# Fitting a nanobody to a Pseudomonas DUF1652 protein

A binder at this site had to cover greasy side chains on helices while accommodating the charged and polar groups scattered among them. Burying hydrocarbon is favorable, but a polar group stripped of water needs a new partner. The target was a DUF1652 domain-containing protein from an unclassified Pseudomonas, and the binder was a nanobody. All structures and binding changes were computed, reflecting a model's assessment of each interface, and none was measured.

Target sequence: MFLSALELRNIIESSFLPKRCQCSLSPDLKMTVKVFAEDGTDTLDLLRTDIDAQHLNSCREIHELIAGLRSDLYHHHGENEHHEVLGKAL

Starting nanobody: QVQLVQSGGGLVQAGGSLRLSCAASVRSFIIPNMGWYRQAPGKQRELVADIFLGGTTLYADSGKGRFTISRDNAKNTVYLQMNRLKPEDTAVYYCHAFAMGGGPVDAWGQGTQVTVSS

Folding the sequences together gives this model.
Amino acid sequence: MFLSALELRNIIESSFLPKRCQCSLSPDLKMTVKVFAEDGTDTLDLLRTDIDAQHLNSCREIHELIAGLRSDLYHHHGENEHHEVLGKAL
Amino acid sequence: QVQLVQSGGGLVQAGGSLRLSCAASVRSFIIPNMGWYRQAPGKQRELVADIFLGGTTLYADSGKGRFTISRDNAKNTVYLQMNRLKPEDTAVYYCHAFAMGGGPVDAWGQGTQVTVSS
């Protein structure tokens, strides 16, 4: 694994701010990412399990993971509000 | 709507240094993820360095040990210090800012040319 478990968790959890995010790593290097709703409950906006952290061995692989999680989050919100919204927002 | 304003860049002799800066227009929150990419002619855009709100940095192998990314959270500004530059560092450098929660931000600077002469 290219990063320490702490470094990987910090990257993932900070990437979802201001949403609360918990990233955990099992002994067999499987990662779980929970992103919570901003309504003060423990309702999840995103849950990804069984992410293989053992094979995160390059900057490219880390970036691809982050991009995939971003895509999954927008899919869970049920609309096509994604990064291109900045070009059309107003 | 987030705009990124890049500064720095230019022509430098091999072995020299440059510092790139990129400031985001937003003042209402701190952008958690900022980074630098580069694209040489005929190549795909590639990651150079990322910095995250928690202080963790990622460096591509090509600049590791020579490049340093840093940020000023109060200004939503990211910097790339490039030392011991080589001709193969010649590229257009782009800053990138993104946030995944709350309201997506995925913005790119317009690019700045870095040219390293032998």

Numbering runs sequentially along each chain. Each candidate was built on and compared with the template, the best design so far, and its edits were kept only if it was predicted to improve on it.

## 1. Leu53 to His, Gly54 to Leu and Gly101 to Val

Leu53 to His, Gly54 to Leu and Gly101 to Val together seemed to diminish predicted affinity. In the binder's CDR2 loop, Leu53 had grazed target Ser14 and Leu17, and Gly54 had grazed Ser14. Gly101, in CDR3, had brushed the target from Phe16 to Lys19. The candidate could not be placed reliably. Replacing glycines may have strained the loops, but no edit could be singled out.

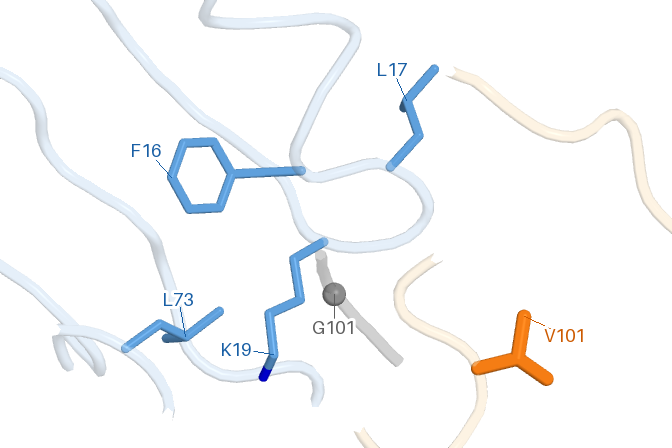
Gly101 to Val is overlaid on the template's pose near target Phe16, Leu17, Lys19 and Leu73, with the old side chain gray, the new one orange and target residues blue. Each close-up shows one of several predicted models, with close polar atoms joined by dashes; the text goes by what most predictions agree on, which may be fewer bonds.

## 2. Gly54 to Asp

The Gly54 to Asp form was predicted to grip the target less tightly. Its binding position became uncertain, and glycine's faint touch on target Ser14 hardly explained why. Both replacements tried here added bulk and restricted the backbone, so CDR2 may have needed glycine's smallness or flexibility.

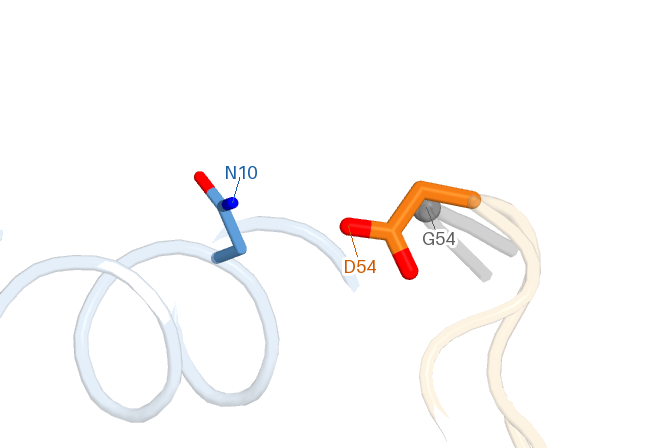
Gly54 to Asp is shown with target Asn10.

## 3. Met100 to Gln and Ala107 to Leu

The mutant combining Met100 to Gln and Ala107 to Leu was expected to bind far less avidly than the template. In CDR3, Met100 had rested against target Ser15, Phe16 and Arg70 and made a backbone-to-backbone hydrogen bond with Ser15, whereas Ala107 had no lasting contact. No dependable complex emerged. A polar amide plausibly suited Phe16 less than methionine did, though Leu107 may have contributed.

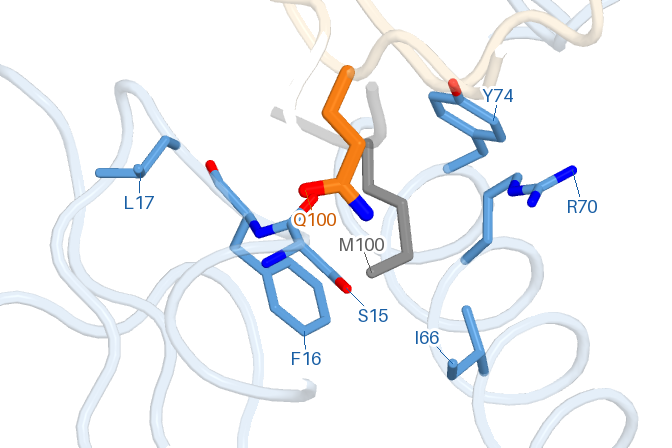
Met100 to Gln is overlaid on the template's pose near target Ser15, Phe16 and Arg70.

## 4. Leu58 to Ile

The modelled interaction of the Leu58 to Ile variant lost strength against the template. Leu58, in CDR2, had nestled against target Leu3, Ile11 and Ile62, and with isoleucine the model could not settle on an arrangement. Isoleucine is equally greasy but branches nearer the backbone, suggesting that this patch was sensitive to shape.

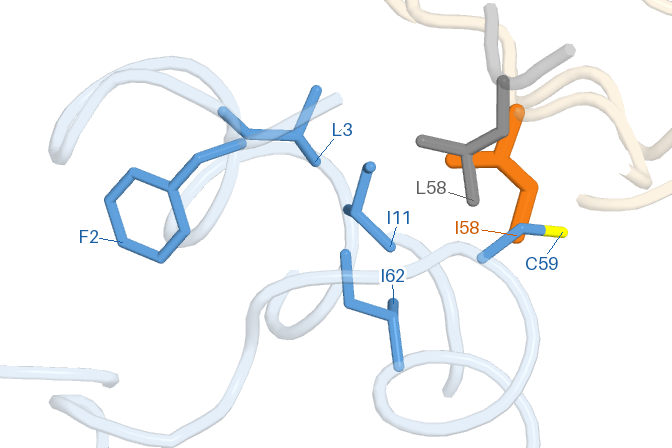
Leu58 to Ile is shown with target Leu3, Ile11 and Ile62.

## 5. Phe52 to Gln and Asp106 to Ser

When Phe52 to Gln and Asp106 to Ser were applied, predicted binding weakened sharply. Phe52 in CDR2 had lain against target Ile11 and Ile66, and Asp106 in CDR3 had formed a salt bridge with target Arg70. The candidate lacked both the ring and the charge and had no reliable placement. Either loss could have been responsible.

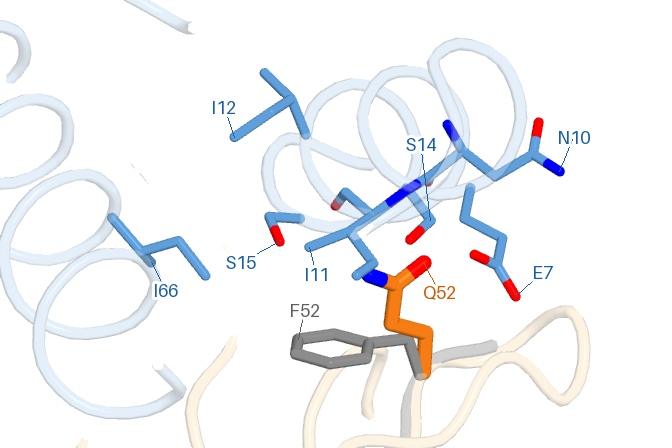
Phe52 to Gln is overlaid on the template's pose near target Ile11, Ser15 and Ile66.

## 6. Leu58 to Tyr and Gly102 to Tyr

Leu58 to Tyr with Gly102 to Tyr seemed to diminish computed affinity greatly, leaving the complex ill defined. A large ring may have crowded the target's Leu3, Ile11 and Ile62, where leucine had fitted. However, Gly102 in CDR3 had skimmed target Pro18 and Glu38, and bulk there could also have interfered.

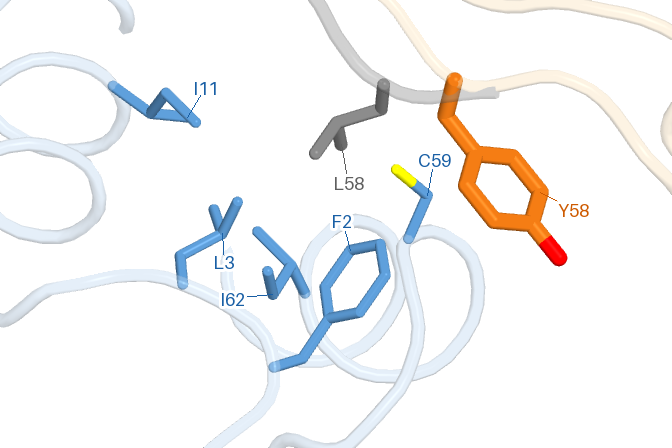
Leu58 to Tyr is shown with target Leu3, Ile11 and Ile62.

## 7. Pro32 to Asn

The Pro32 to Asn form was predicted to grip the target far more tightly and became the template. Proline, in CDR1, had only brushed target Ser14, Ser15 and Leu17. Asparagine hydrogen-bonded to the backbone of Ser14 and Leu17 and lay against Ser15. Unlike proline, it can donate hydrogen bonds, which probably suited the exposed backbone where this helix ended.

The binder also shifted. Its Ile30 and Met100 reached target Pro18, while Met100 left Arg70, so some of the gain may have come from repositioning.

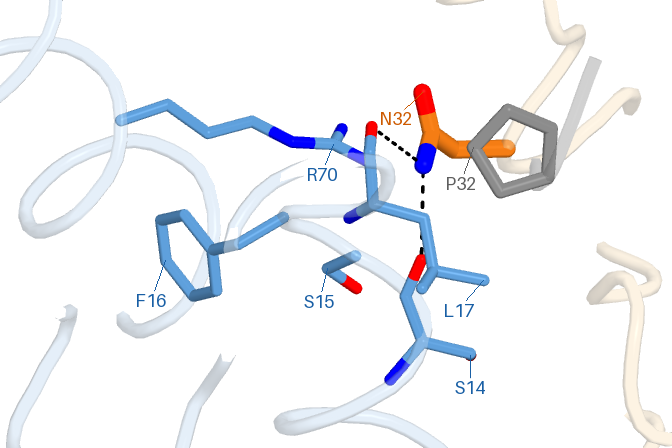
Pro32 to Asn is shown with target Ser14, Ser15 and Leu17.

## 8. Asp50 to Glu, Leu58 to Pro and Tyr59 to Trp

The mutant carrying Asp50 to Glu, Leu58 to Pro and Tyr59 to Trp, all in CDR2, was expected to bind much less avidly than the template. Asp50 had hydrogen-bonded to target His63, Leu58 had covered target Leu3, Ile11, Cys59 and Ile62, and Tyr59 had grazed Cys59. No convincing binding mode remained. Proline's short reach and rigid backbone made it a suspect, but its effect was not isolated.

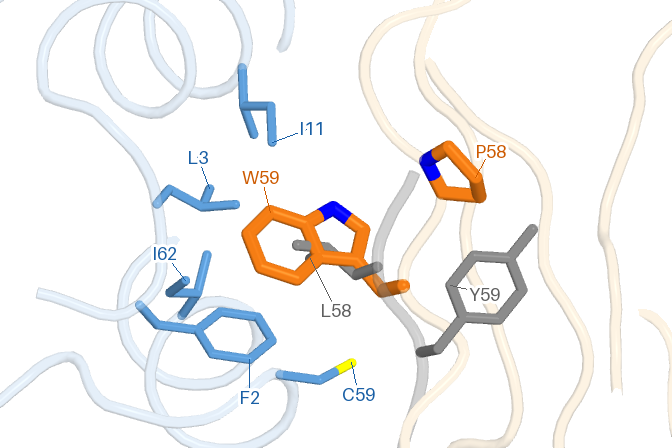
Leu58 to Pro and Tyr59 to Trp are overlaid on the template's pose near target Leu3, Ile11, Cys59 and Ile62.

## 9. Leu58 to His

The predicted interaction of the Leu58 to His variant lost much of the template's strength, and its geometry became uncertain. A flat, polar ring was presumably a poor partner for target Leu3, Ile11, Cys59 and Ile62. Together with the isoleucine result, this suggested that both leucine's shape and its hydrophobicity mattered.

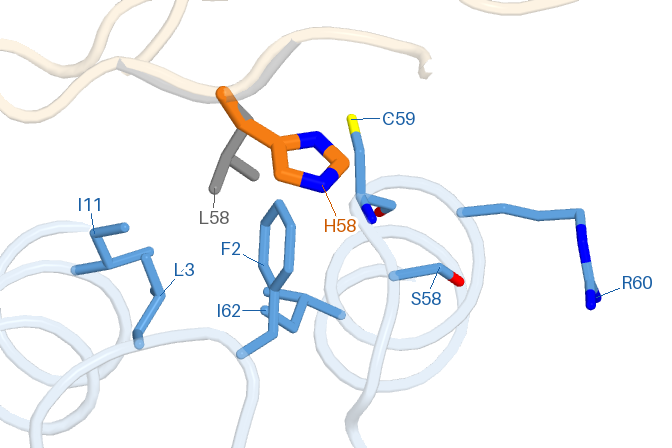
Leu58 to His is overlaid on the template's pose near target Leu3, Ile11, Cys59 and Ile62.

## 10. Phe52 to Leu

When Phe52 to Leu was applied, modelled binding weakened severely, and the nanobody could not be positioned with confidence. Leucine kept the hydrophobic character, so the likely loss was the reach and flat face with which phenylalanine had spanned target Ile11 and Ile66.

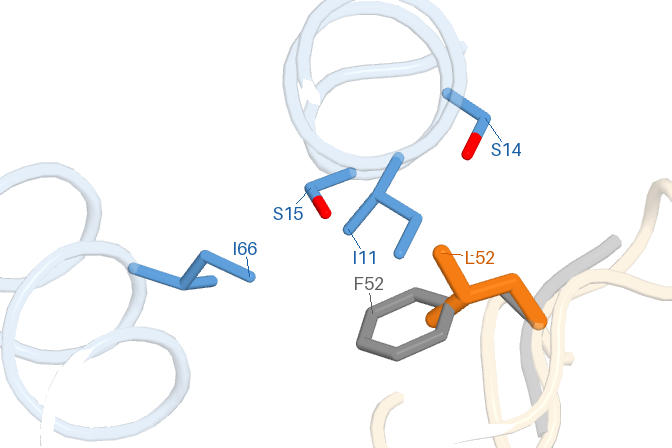
Phe52 to Leu is overlaid on the template's pose near target Ile11 and Ile66.

## 11. Phe98 to Leu

Phe98 to Leu seemed to cut predicted affinity steeply. The CDR3 ring had leaned on target Arg70 and Tyr74, and without it no trustworthy complex formed. An aromatic face can interact favorably with arginine's charged group and with another ring, roles that leucine probably could not fill.

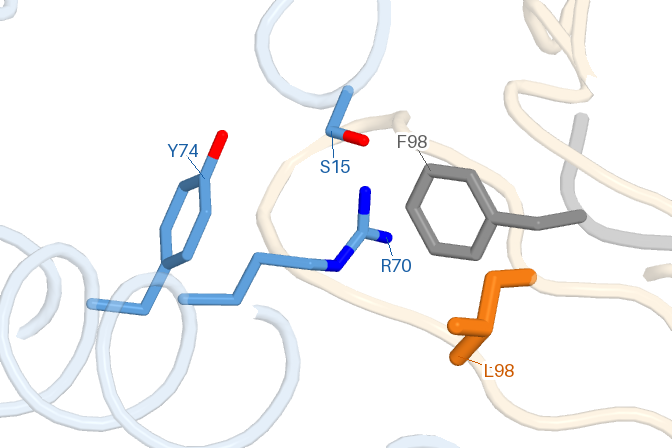
Phe98 to Leu is shown with target Ser15, Arg70 and Tyr74.

## 12. Tyr59 to Met and Pro104 to Val

The form with Tyr59 to Met and Pro104 to Val was predicted to grip the target about as tightly as the template and was not kept. Met59 grazed target Cys59 as tyrosine had, and valine in CDR3 took over proline's contact with target Tyr74. Elsewhere, binder Lys64 met target Phe2, and Met100 traded target Pro18 for Lys19. Similar contacts apparently gave a similar result.

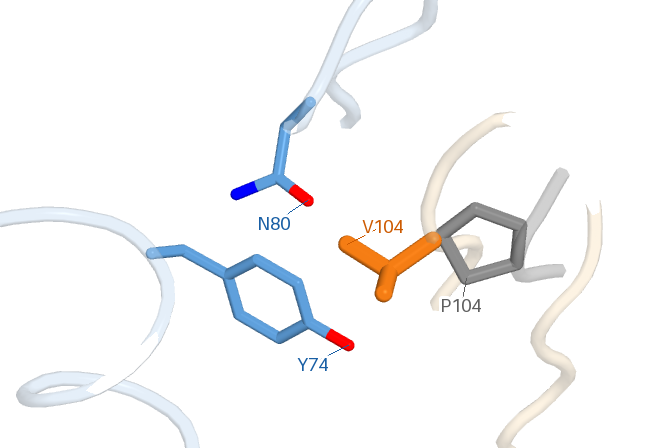
Pro104 to Val is shown with target Tyr74 and Asn80.

## 13. Asn32 to Leu and Phe52 to Tyr

The mutant with Asn32 to Leu and Phe52 to Tyr was expected to bind far less avidly than the template, and its placement was unreliable. Leucine's side chain could not reproduce asparagine's hydrogen bonds to the backbone of target Ser14 and Leu17. Tyrosine added a hydroxyl to the ring that had met target Ile11 and Ile66. Either edit might have caused the drop.

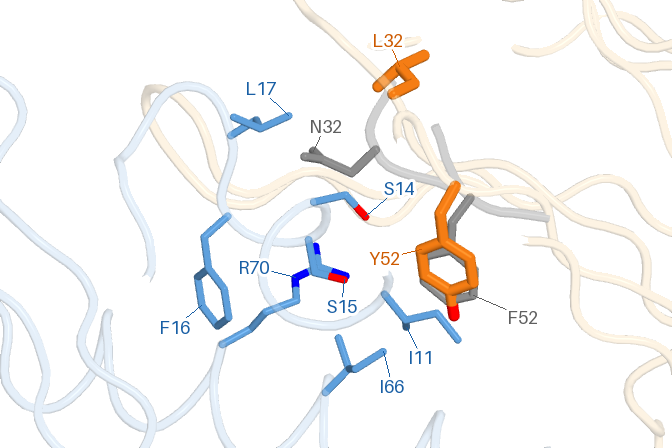
Phe52 to Tyr and Asn32 to Leu are shown with target Ile11, Ser14, Leu17 and Ile66.

## 14. Leu53 to Phe and Thr56 to Ile

The modelled interaction of the variant with Leu53 to Phe and Thr56 to Ile gained strength, and both CDR2 edits entered the template. Phe53 settled against target Leu17, which leucine had only skimmed. Ile56 kept threonine's contact with target Ile11 and extended to Glu7 and Asn10, while binder Met100 lost touch with target Tyr74. Broader nonpolar coverage probably helped, though the credit could not be divided.

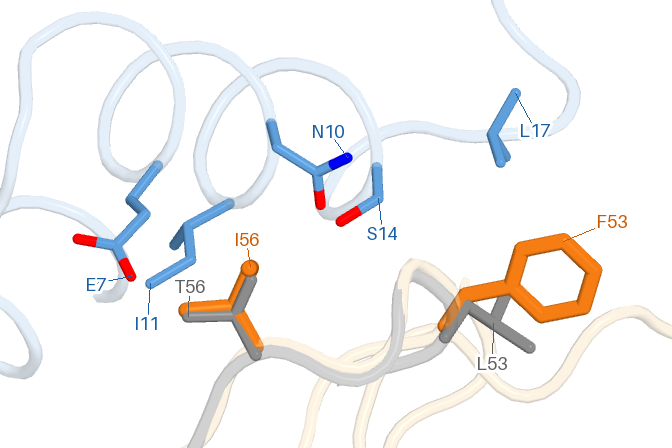
Thr56 to Ile and Leu53 to Phe are shown with target Glu7, Asn10, Ile11 and Leu17.

## 15. Asp50 to Ile, Pro104 to Phe and Asp106 to Asn

When Asp50 to Ile, Pro104 to Phe and Asp106 to Asn were applied, predicted binding strengthened, and all three were carried forward. Ile50 pressed against target His63, which aspartate by then only grazed. Phe104 extended proline's contact with target Tyr74 to Leu73 and Leu86. Asp106 no longer had a steady partner, whereas Asn106 brushed target Leu86 and Ala89, and binder His96 also reached Ala89. The larger ring and the removal of two underused charges were both plausible contributors.

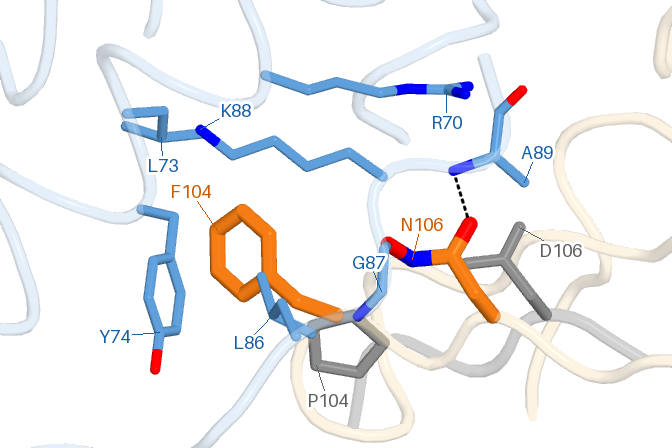
Pro104 to Phe and Asp106 to Asn are shown with target Leu73, Tyr74, Leu86 and Ala89.

## 16. Ile50 to Tyr and Phe52 to Leu

Ile50 to Tyr with Phe52 to Leu seemed to diminish computed affinity drastically, with no clear docking arrangement. Ile50 had rested on target His63, and Phe52 on Ile11 and Ile66. A ring at position 50 evidently did not compensate for losing the one at 52. Since Phe52 to Leu had already been damaging alone, tyrosine's own effect remained unknown.

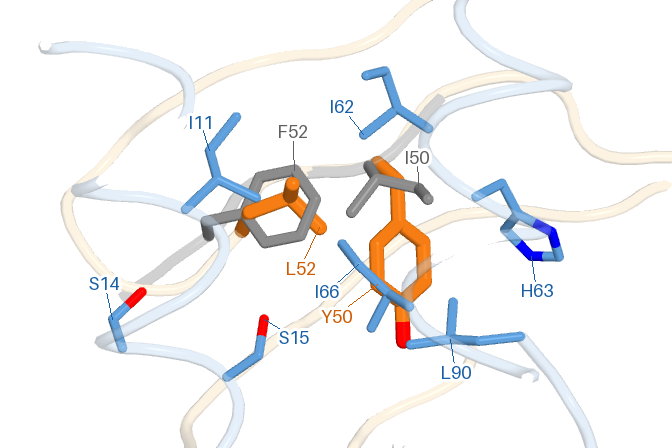
Phe52 to Leu and Ile50 to Tyr are overlaid on the template's pose near target Ile11, His63 and Ile66.

## 17. Ser28 to Thr and Phe98 to Tyr

The form with Ser28 to Thr and Phe98 to Tyr was predicted to grip the target about as tightly as the template and was set aside. Position 28, in CDR1, made no lasting contact either way. Tyr98 stayed against target Arg70 and added a hydrogen bond to Tyr74, consistent with a preference for a ring.

The binder shifted, adding contacts with target Ser14, Ser15 and Pro18, but its Met100 and Phe104 left Leu73 and its His96 left Ala89. The gains and losses may have cancelled.

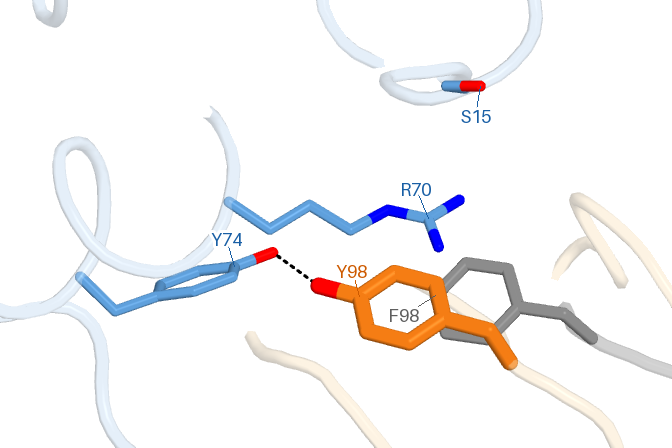
Phe98 to Tyr is shown with target Ser15, Arg70 and Tyr74.

## 18. Asn106 to Ser

The Asn106 to Ser mutant was expected to bind much less avidly than the template. Serine brushed target His82 and Glu84 instead of Leu86 and Ala89. Binder His96 lost target Ala89 and Met100 lost Leu73, although Ile30 gained Pro18 and Tyr37 settled against His63. Asparagine may have helped position the target's C-terminal loop, but its light contacts did not explain so large a drop.

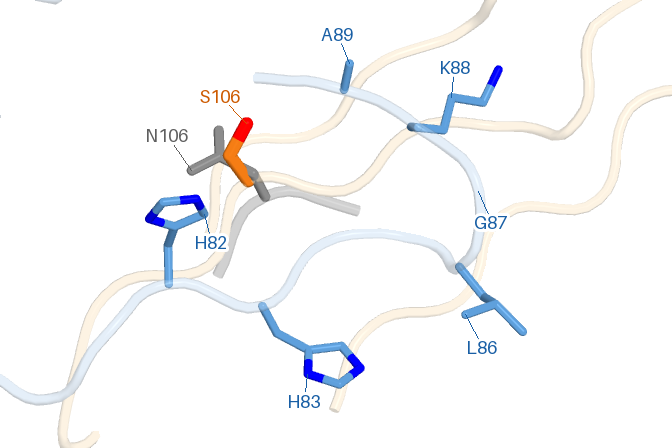
Asn106 to Ser is shown with target His82, Leu86 and Ala89.

## What the target wanted

Candidate 15 was the best overall, with a confidently modelled interface and far stronger predicted binding than the start. It carried Pro32 to Asn, Asp50 to Ile, Leu53 to Phe, Thr56 to Ile, Pro104 to Phe and Asp106 to Asn.

Final nanobody: QVQLVQSGGGLVQAGGSLRLSCAASVRSFIINNMGWYRQAPGKQRELVAIIFFGGITLYADSGKGRFTISRDNAKNTVYLQMNRLKPEDTAVYYCHAFAMGGGFVNAWGQGTQVTVSS

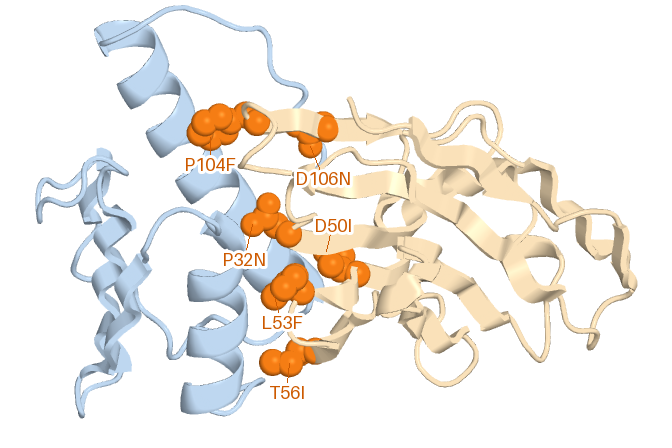
The final complex is shown with the target pale blue, the binder pale orange and side chains that differ from the start as orange spheres.

The predictions favored a closely fitted hydrophobic center, with binder Phe52 across target Ile11 and Ile66, and Leu58 against target Phe2, Leu3, Cys59 and Ile62. Position 98 called for an aromatic ring against target Arg70, and Met100 covered target Phe16 and Leu73. Among polar side chains, the predictions favored Asn32, bonding to the backbone of target Ser14 and Leu17, and asparagine over serine at 106.

Further nonpolar coverage was favored too, though only tested in groups: Ile50 on target His63, Phe53 on Leu17, Ile56 on Glu7 and Ile11, and Phe104 on Leu73, Tyr74 and Leu86. The predictions argued against replacing Gly54, exchanging the rings at 52 or 98 for leucine, and altering Leu58, even to its isomer.